Designing a nanobody against a Synechococcus AraC family regulator

The target was an AraC family transcriptional regulator from a strain of Synechococcus.

Target sequence, possibly a single domain of the protein: MDDLGRTIFSSRSSISQSCREQVGIGPMALLKQIRLQQVHHALRHREKRQLLACDTVQEVANHFGFHSRNHFARDYRNLFGEAPRQTLARSAA

Starting nanobody, numbered sequentially along the chain: QVQLVESGGGLVQVGGSLRLSCVVSGSFLGLYRMGWYRQAPGKRREMVADIGLFGNANYAGSVKGRFTISRDNAKKTSYLQMNNVKPEDTGVYYCRLSADRDYWGQGTQVTVSS

This is the structural model for those sequences.
């Protein structure tokens, strides 16, 4: 859990290299991936959207810090293999 | 610069197997999806399979159950295992990397003979 505390004392370059070696992407991309997983979960689960007071793809994306629609849509599709609207549509069924 | 190099194409008999590889070289950042597309003469390039960073894969219906896509993130490589090949699998197979933009390889020929 707190192994990142030890890594924090490393240089920024060392942290980036370690992340790429362990997960194959840099630390900022990993954090983006984590946020996209949260978006995906909320789009899949109506009860989560109700808790967040979010109804639309844009509202969910904004809640998790995604404000560029074009970048969000490309990153989402790259990670999940479908558009955010397709994920939302499956939850409505 | 980003380069995609396909290998493993060639002649394969109906019902046989072939494994394609795509190695990505160069620097790019961000989330990316790796995939394989194919094109037969006179047809549009079509998706065969693609795979996300954590292994979630999509397949064209015509190859589902016969082809398996995988990736090795440390080697920046994707693999397409083609089993039980059919004549309609003949075509040029292109590696695709969807990252900040789309990158394509030059293609490798797969020919299925009877």
């Amino acid at each position: 859990m707190d192994d990142l505390g030890r890594t924090i004392f490393s240089s920024r370059s060392s942290i980036s290299q370690s992340c790429r070696e362990q997960v194959g992407i840099g630390p900022m991309a990993l954090l983006k991936q984590i946020r996209l997983q949260q978006v995906h979960h909320a789009l899949r689960h109506r009860e989560k959207r109700q808790l967040l007071a979010c109804d639309t793809v844009q509202e969910v994306a904004n809640h998790f810090g995604f404000h560029s629609r074009n970048h969000f849509a490309r990153d989402y599709r790259n990670l999940f293999g479908e558009a955010p609207r397709q994920t939302l549509a499956r939850s409505a069924a | 610069q980003v380069q995609l190099v396909e290998s493993g194409g060639g002649l394969v008999q109906v019902g046989g197997s072939l494994r394609l590889s795509c190695v990505v070289s160069g620097s790019f950042l961000g989330l990316y999806r790796m995939g394989w597309y194919r094109q037969a003469p006179g047809k549009r390039r079509e998706m065969v399979a693609d795979i996300g960073l954590f292994g979630n894969a999509n397949y064209a219906g015509s190859v589902k159950g016969r082809f398996t896509i995988s990736r090795d993130n440390a080697k920046k490589t994707s693999y397409l295992q083609m089993n039980n090949v059919k004549p309609e699998d003949t075509g040029v197979y292109y590696c695709r990397l969807s990252a900040d933009r789309d990158y394509w390889g030059q293609g490798t020929q797969v020919t299925v003979s009877s």

All structures and effects on binding described here were computed, and none was measured experimentally.

Trial 1 made the mutation L53E in the binder's CDR2, and it seemed to leave predicted affinity lower. The leucine had rested against target I25, whereas the glutamate variant could not be placed on the target with confidence. A carboxylate is costly to strip of water and gains little from a hydrocarbon neighbor, which may explain the loss. The starting design remained the baseline, the best design so far and the one on which the next mutation was made.

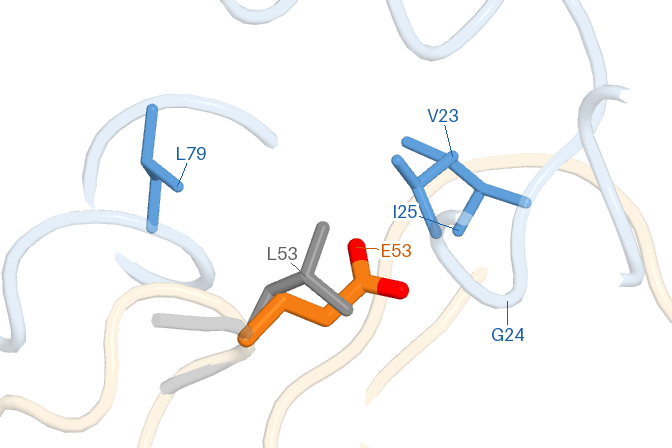
L53E overlaid on the baseline pose, with the old side chain in gray, the new one in orange, and target V23, G24, I25 and L79 in blue. Throughout, dashed lines are the polar contacts of just the one model drawn; the text counts only contacts that most of the models share.

Trial 2 put N58Y on the binder, also in CDR2: predicted binding went down against the baseline. The asparagine had formed a hydrogen bond to the backbone of target G81, and no reliable arrangement emerged with tyrosine. Tyrosine can form hydrogen bonds too, but its hydroxyl lies at the far end of a rigid ring and probably could not stand in for the short amide.

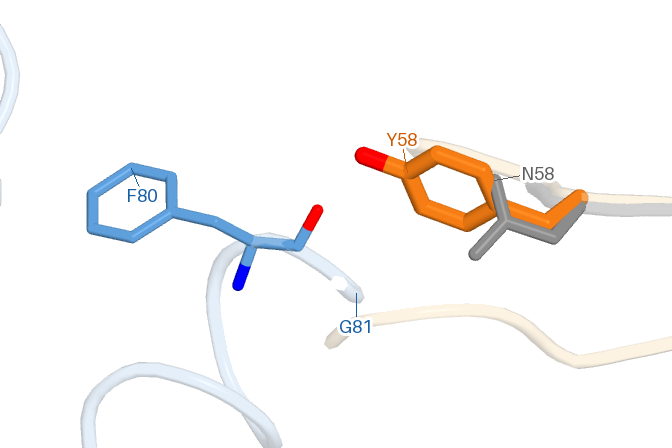
N58Y overlaid on the baseline pose, beside target F80 and G81.

In trial 3, when R33Y was applied to the binder's CDR1, binding was expected to weaken. The arginine had lain against target N78 and G81 and donated a hydrogen bond to the N78 backbone. The variant's placement was uncertain, so one can only suggest that a broad ring fitted this stretch of the target less well than a flexible chain.

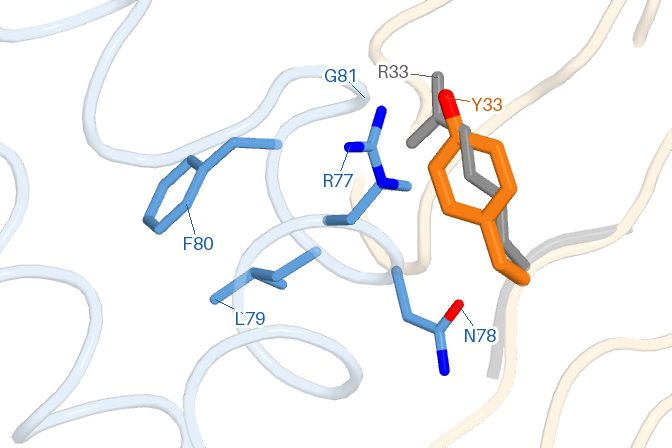
R33Y overlaid on the baseline pose, along target R77 to G81.

Trial 4 combined L31I and R33Y in CDR1, and taken together they appeared to disfavor binding in the model. Binder L31 had touched target K32 and Q33, with its backbone hydrogen bonded to target N78. The double mutant gave no dependable complex to compare. Since R33Y had already done worse alone, the effect of the isoleucine remained unknown.

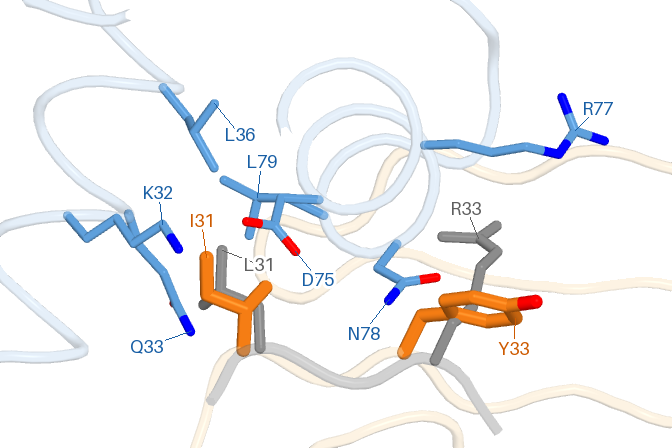
L31I and R33Y, with target K32, Q33, L36, D75, R77, N78 and L79.

Trial 5 tested F54L in CDR2, which, per the model, probably enhanced recognition of the target. Phenylalanine had contacted target Q33 and L79, while leucine kept L79 and exchanged Q33 for target F80. The smaller, branched side chain may have settled more comfortably against these hydrophobic neighbors. F54L was carried forward into the baseline.

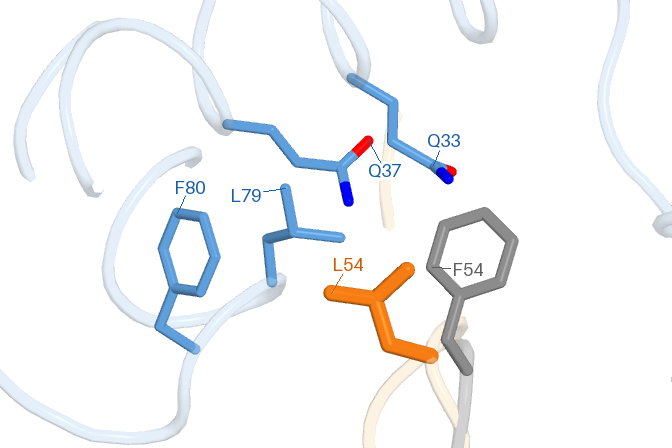
F54L, with target Q33, Q37, L79 and F80.

Trial 6 brings us to binder R33D, which was predicted to hurt binding severely. Aspartate is much shorter than arginine and cannot donate the hydrogen bond that had reached the backbone of target N78. No trustworthy pose was found, but a negative charge facing backbone carbonyls, together with reduced packing, would be a plausible cause.

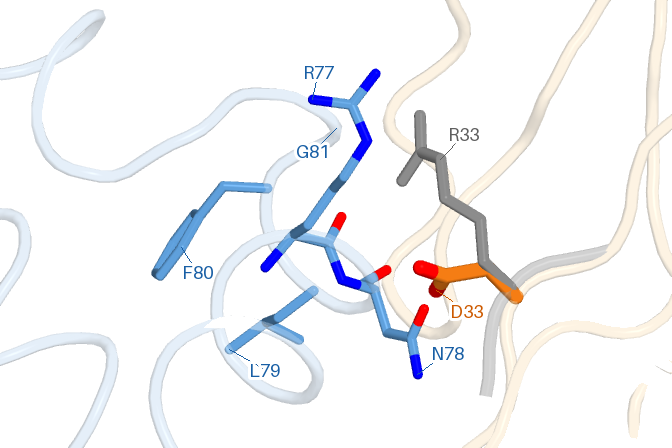
R33D overlaid on the baseline pose, along target R77 to G81.

In trial 7, binder L31A seemed to leave predicted affinity far lower. In the baseline, this leucine lay against A29, K32 and Q33 on a target helix, and its backbone bonded to target N78. The alanine variant had no well-defined position on the target. A methyl group presumably covered too little of the helix surface.

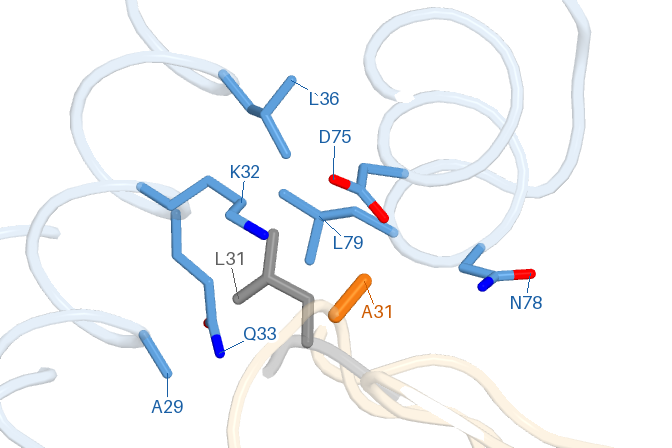
L31A, with target A29, K32, Q33, L36, D75, N78 and L79.

Trial 8 put L31G on the binder: computed binding fell far below the baseline, again without a reliable complex. Glycine removed the whole side chain that had met target A29, K32 and Q33, and it may also have loosened CDR1. Alanine and glycine both retain a backbone able to form hydrogen bonds, so the shared loss pointed to the leucine's bulk.

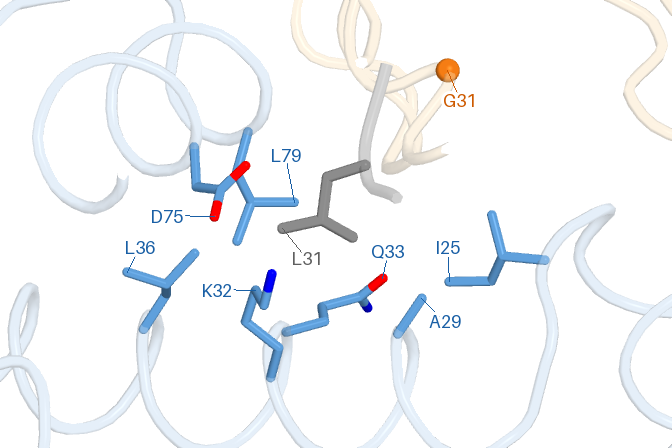
L31G overlaid on the baseline pose, among target I25, A29, K32, Q33, L36, D75 and L79.

In trial 9, when R33H was applied to the binder, its hold on the target was expected to weaken. Histidine still touched target N78 and formed a hydrogen bond with it, but no longer reached target G81. Elsewhere, backbone-to-backbone bonds appeared from binder L53 to target N78 and L79, and from binder L54 to target L79. Meanwhile binder N56 lost its bond to the target L79 backbone, and binder S98 lost a bond to target N78. This mixture did not clearly explain the result, but it showed that new hydrogen bonds need not add up to a better design.

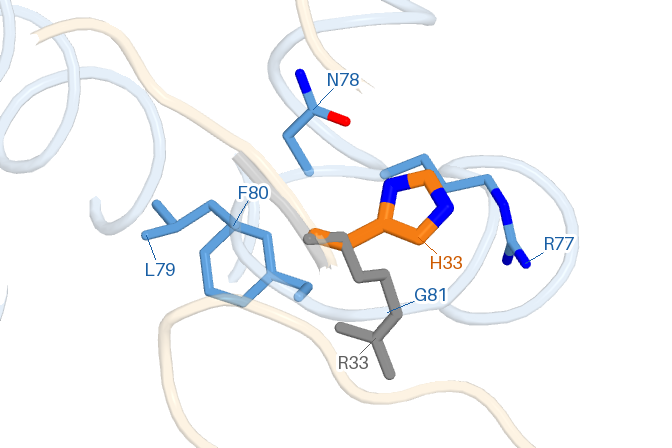
R33H, along target R77 to G81.

Trial 10 moved to CDR3, where S98E, taken on its own, appeared to disfavor modeled binding. The serine had hydrogen bonded to target N78 through both its side chain and its backbone, while glutamate only grazed that residue. The longer side chain probably could not reproduce this close-range geometry.

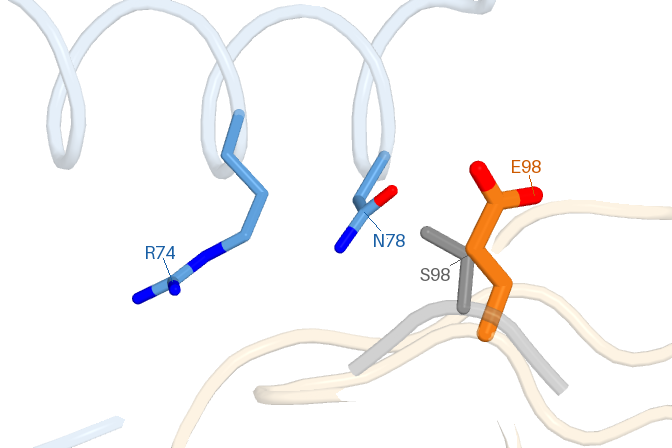
S98E, with target R74 and N78.

Trial 11 tested binder S98I, which, per the model, probably impaired recognition. Isoleucine has no hydroxyl and made only marginal contact with target N78. Binder L31 also lost its backbone bond to target N78 and its contact with target Q33. New packing of binder L29 against target G26, and of binder L54 against target Q37, apparently did not compensate.

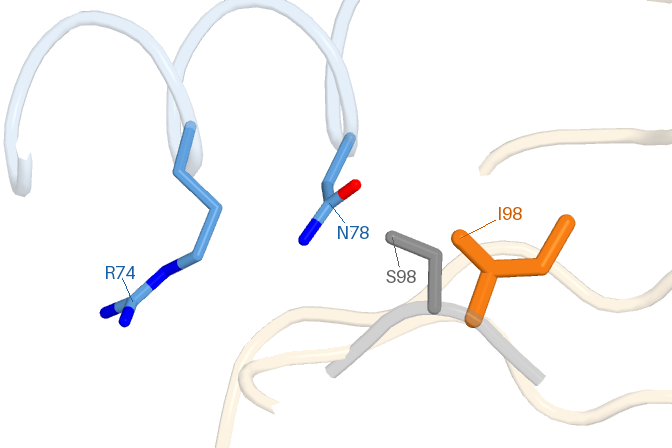
S98I, with target R74 and N78.

Trial 12 brings us to L53D in CDR2 together with A99F in CDR3, a pair predicted to hurt binding greatly. Binder L53 had leaned on target I25, and the backbone of binder A99 had bonded to target R74. The variant could not be positioned reliably. An acid beside target I25 recalled trial 1, but the bulky phenylalanine could also have interfered, and neither mutation was tested alone.

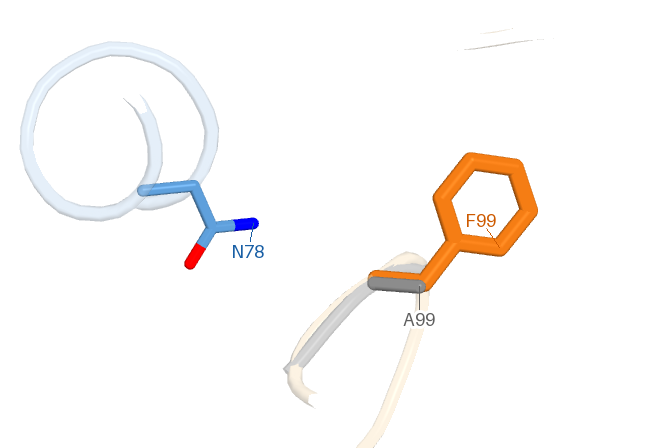
A99F overlaid on the baseline pose, beside target N78.

In trial 13, binder S98G seemed to leave predicted affinity lower. Glycine scarcely met target N78, although the backbone of binder A99 picked up a bond to it and binder L54 gained contact with target Q33 and Q37. An acidic, a hydrophobic and a minimal residue had now all fallen short of serine, suggesting that its small size and hydroxyl mattered together.

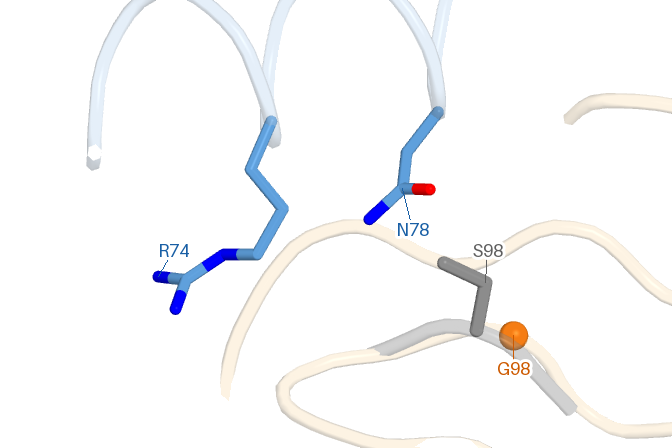
S98G, with target R74 and N78.

Trial 14 put L31D on the binder: predicted binding dropped steeply against the baseline. One might have expected aspartate to pair with target K32, which the leucine had touched, but no convincing complex emerged. As with alanine and glycine, lost nonpolar bulk was a likely cause, and nearby target D75 may have added repulsion. The baseline still carried only F54L.

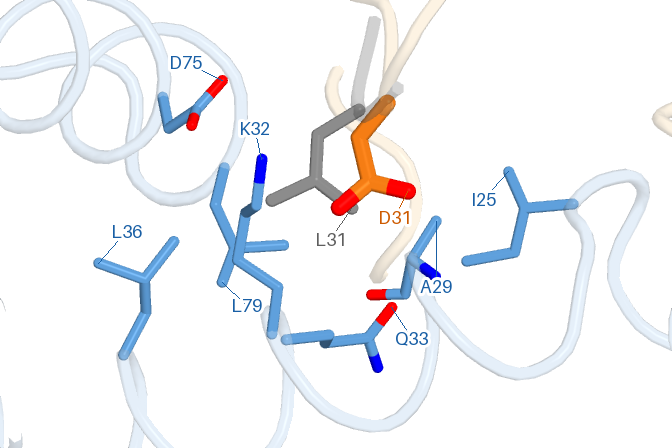
L31D overlaid on the baseline pose, among target I25, A29, K32, Q33, L36, D75 and L79.

In trial 15, when R33L was applied to the binder, binding was expected to strengthen. Leucine gave up the arginine's hydrogen bond and its contact with target G81, and nestled against target R77 and N78. Binder D50 gained a salt bridge to target R77, and backbone-to-backbone bonds formed from binder L29 to target G26 and from binder L53 to target N78. In exchange, binder L31 lost contact with target Q33, and binder N56 lost its bond to the target L79 backbone.

Removing a positive charge may have let target R77 approach binder D50. That could not be the whole explanation, since tyrosine, aspartate and histidine had also replaced the arginine and done worse. Leucine's compact aliphatic shape probably mattered as well. R33L joined F54L in the baseline.

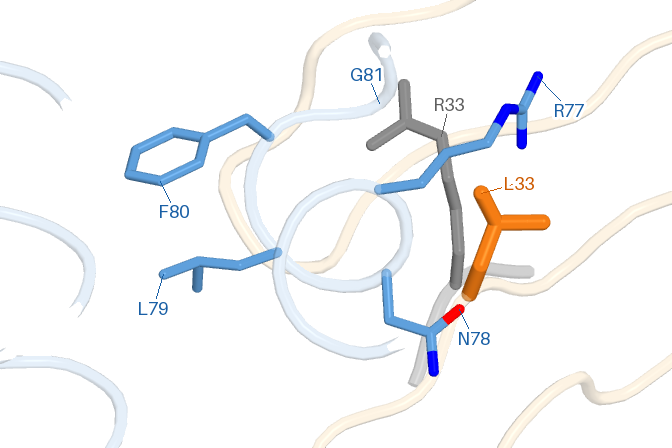
R33L, along target R77 to G81.

Trial 16 tested L53W in CDR2, and on its own it appeared to favor modeled binding. Like leucine, tryptophan lay against target I25 and L79, with backbone bonds to target N78 and L79. Elsewhere, binder S98 gained a hydrogen bond to target R74. Binder L31 traded target A29 and K32 for I25 and Q33, and lost its backbone bond to target N78.

With the same partners at binder position 53, the contacts did not settle the reason. The large indole may have covered the hydrophobic patch more fully, consistent with the poor showing of variants bearing an acid there. L53W was added to the baseline.

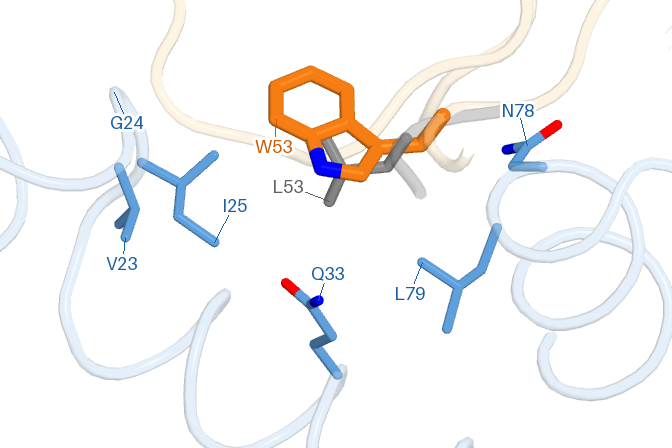
L53W, with target V23, G24, I25, Q33, N78 and L79.

Trial 17 tested L29P in CDR1, which, per the model, probably impaired recognition by a wide margin. The leucine had touched target R20 and shared a backbone hydrogen bond with target G26. Proline only brushed target I25, G26 and A29, and the binder shifted on the target. Proline lacks a backbone NH and restricts the shape of a loop, either of which could have broken the pairing.

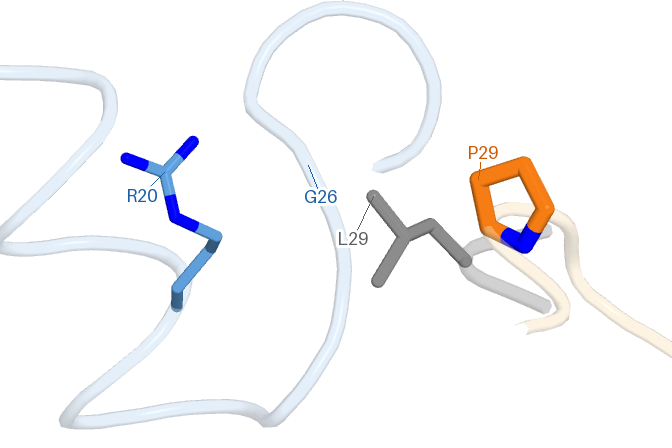
L29P, with target R20 and G26.

Trial 18 brings us to G30R, next door in CDR1, which was predicted to hurt binding badly. Glycine had made only glancing contact with target I25 and A29, whereas arginine placed a positive charge close to target K32. Repulsion was a likely cause, perhaps compounded by the loss of glycine's backbone freedom. A position with little contact was therefore not necessarily free to vary.

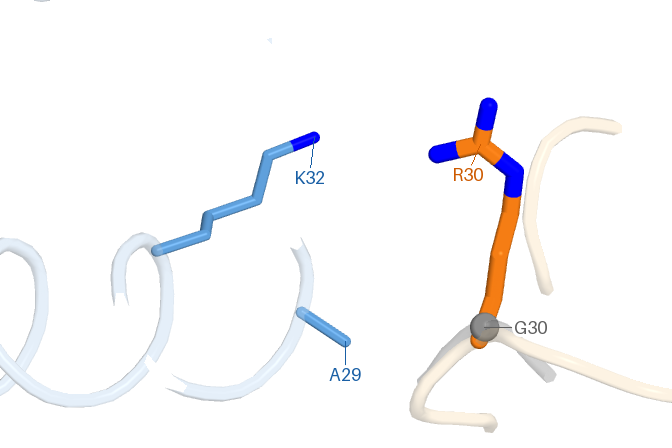
G30R, with target A29 and K32.

Trial 19 combined L31F in CDR1 with N56K in CDR2, and the pair seemed to leave predicted affinity higher. Binder L31 had contacted target I25 and Q33. Phenylalanine kept these and also reached target K32, L36, D75, N78 and L79, bridging the target's helices. Binder N56 had bonded to the backbone of target F80, while lysine instead lay along target G81 and E82.

The ring may have filled a hollow that smaller side chains left open, and lysine may have suited the acidic target E82, although no salt bridge was seen. Because the mutations came together, neither could be given the credit. Both were kept.

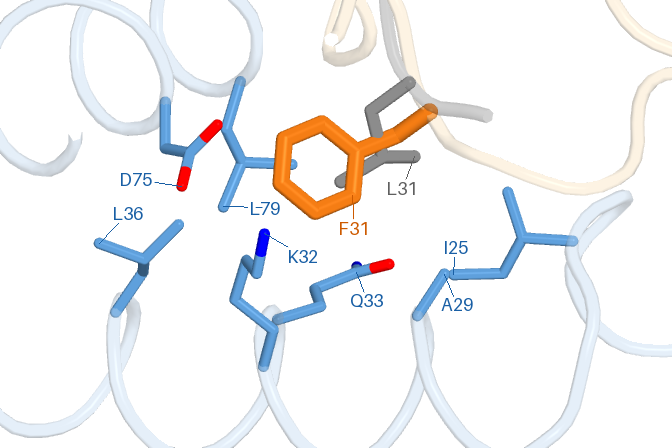
L31F, among target I25, A29, K32, Q33, L36, D75 and L79.

The best design overall carried L31F, R33L, L53W, F54L and N56K. It was predicted to bind far better than the starting nanobody, and its interface was modeled with confidence.

Final sequence: QVQLVESGGGLVQVGGSLRLSCVVSGSFLGFYLMGWYRQAPGKRREMVADIGWLGKANYAGSVKGRFTISRDNAKKTSYLQMNNVKPEDTGVYYCRLSADRDYWGQGTQVTVSS

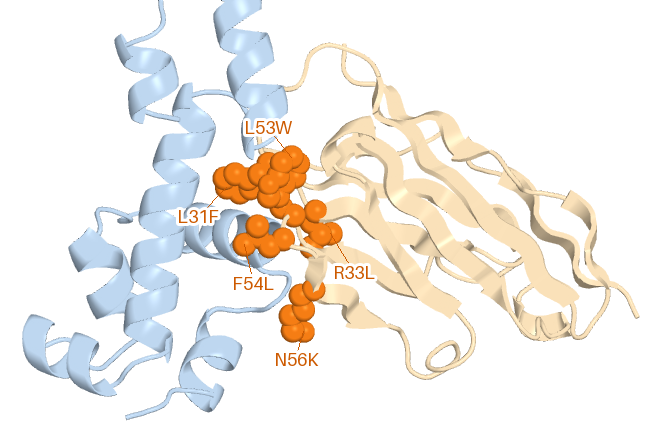
The whole final complex, with the target in pale blue, the binder in pale orange, and the side chains that differ from the start as orange spheres.

For this target, the predictions favored hydrophobic side chains over target I25, L79 and F80 and the adjoining helix surface from K32 to L36. On the binder, that meant tryptophan at 53, leucine at 54 and a large nonpolar residue at 31, where phenylalanine did best in company with lysine at 56. At binder position 33 they favored leucine, beside target R77 and N78.

Around this core, they favored close polar contacts. Binder S98 bonded to target R74 and N78, and binder N58 to the backbone of target G81. The binder's backbone met target G26 at position 29, and target N78 and L79 through positions 53, 54, 98 and 99. Binder D50 and D102 formed salt bridges to target R77 and R74, respectively, while binder R96 remained near the like charge of target R74. None of these charged binder residues was varied.

The changes to avoid in the binder, according to the predictions, were small or acidic residues at 31, tyrosine, histidine or aspartate at 33, an acid at 53, tyrosine at 58, proline at 29, arginine at 30, and giving up the small hydroxyl side chain at 98.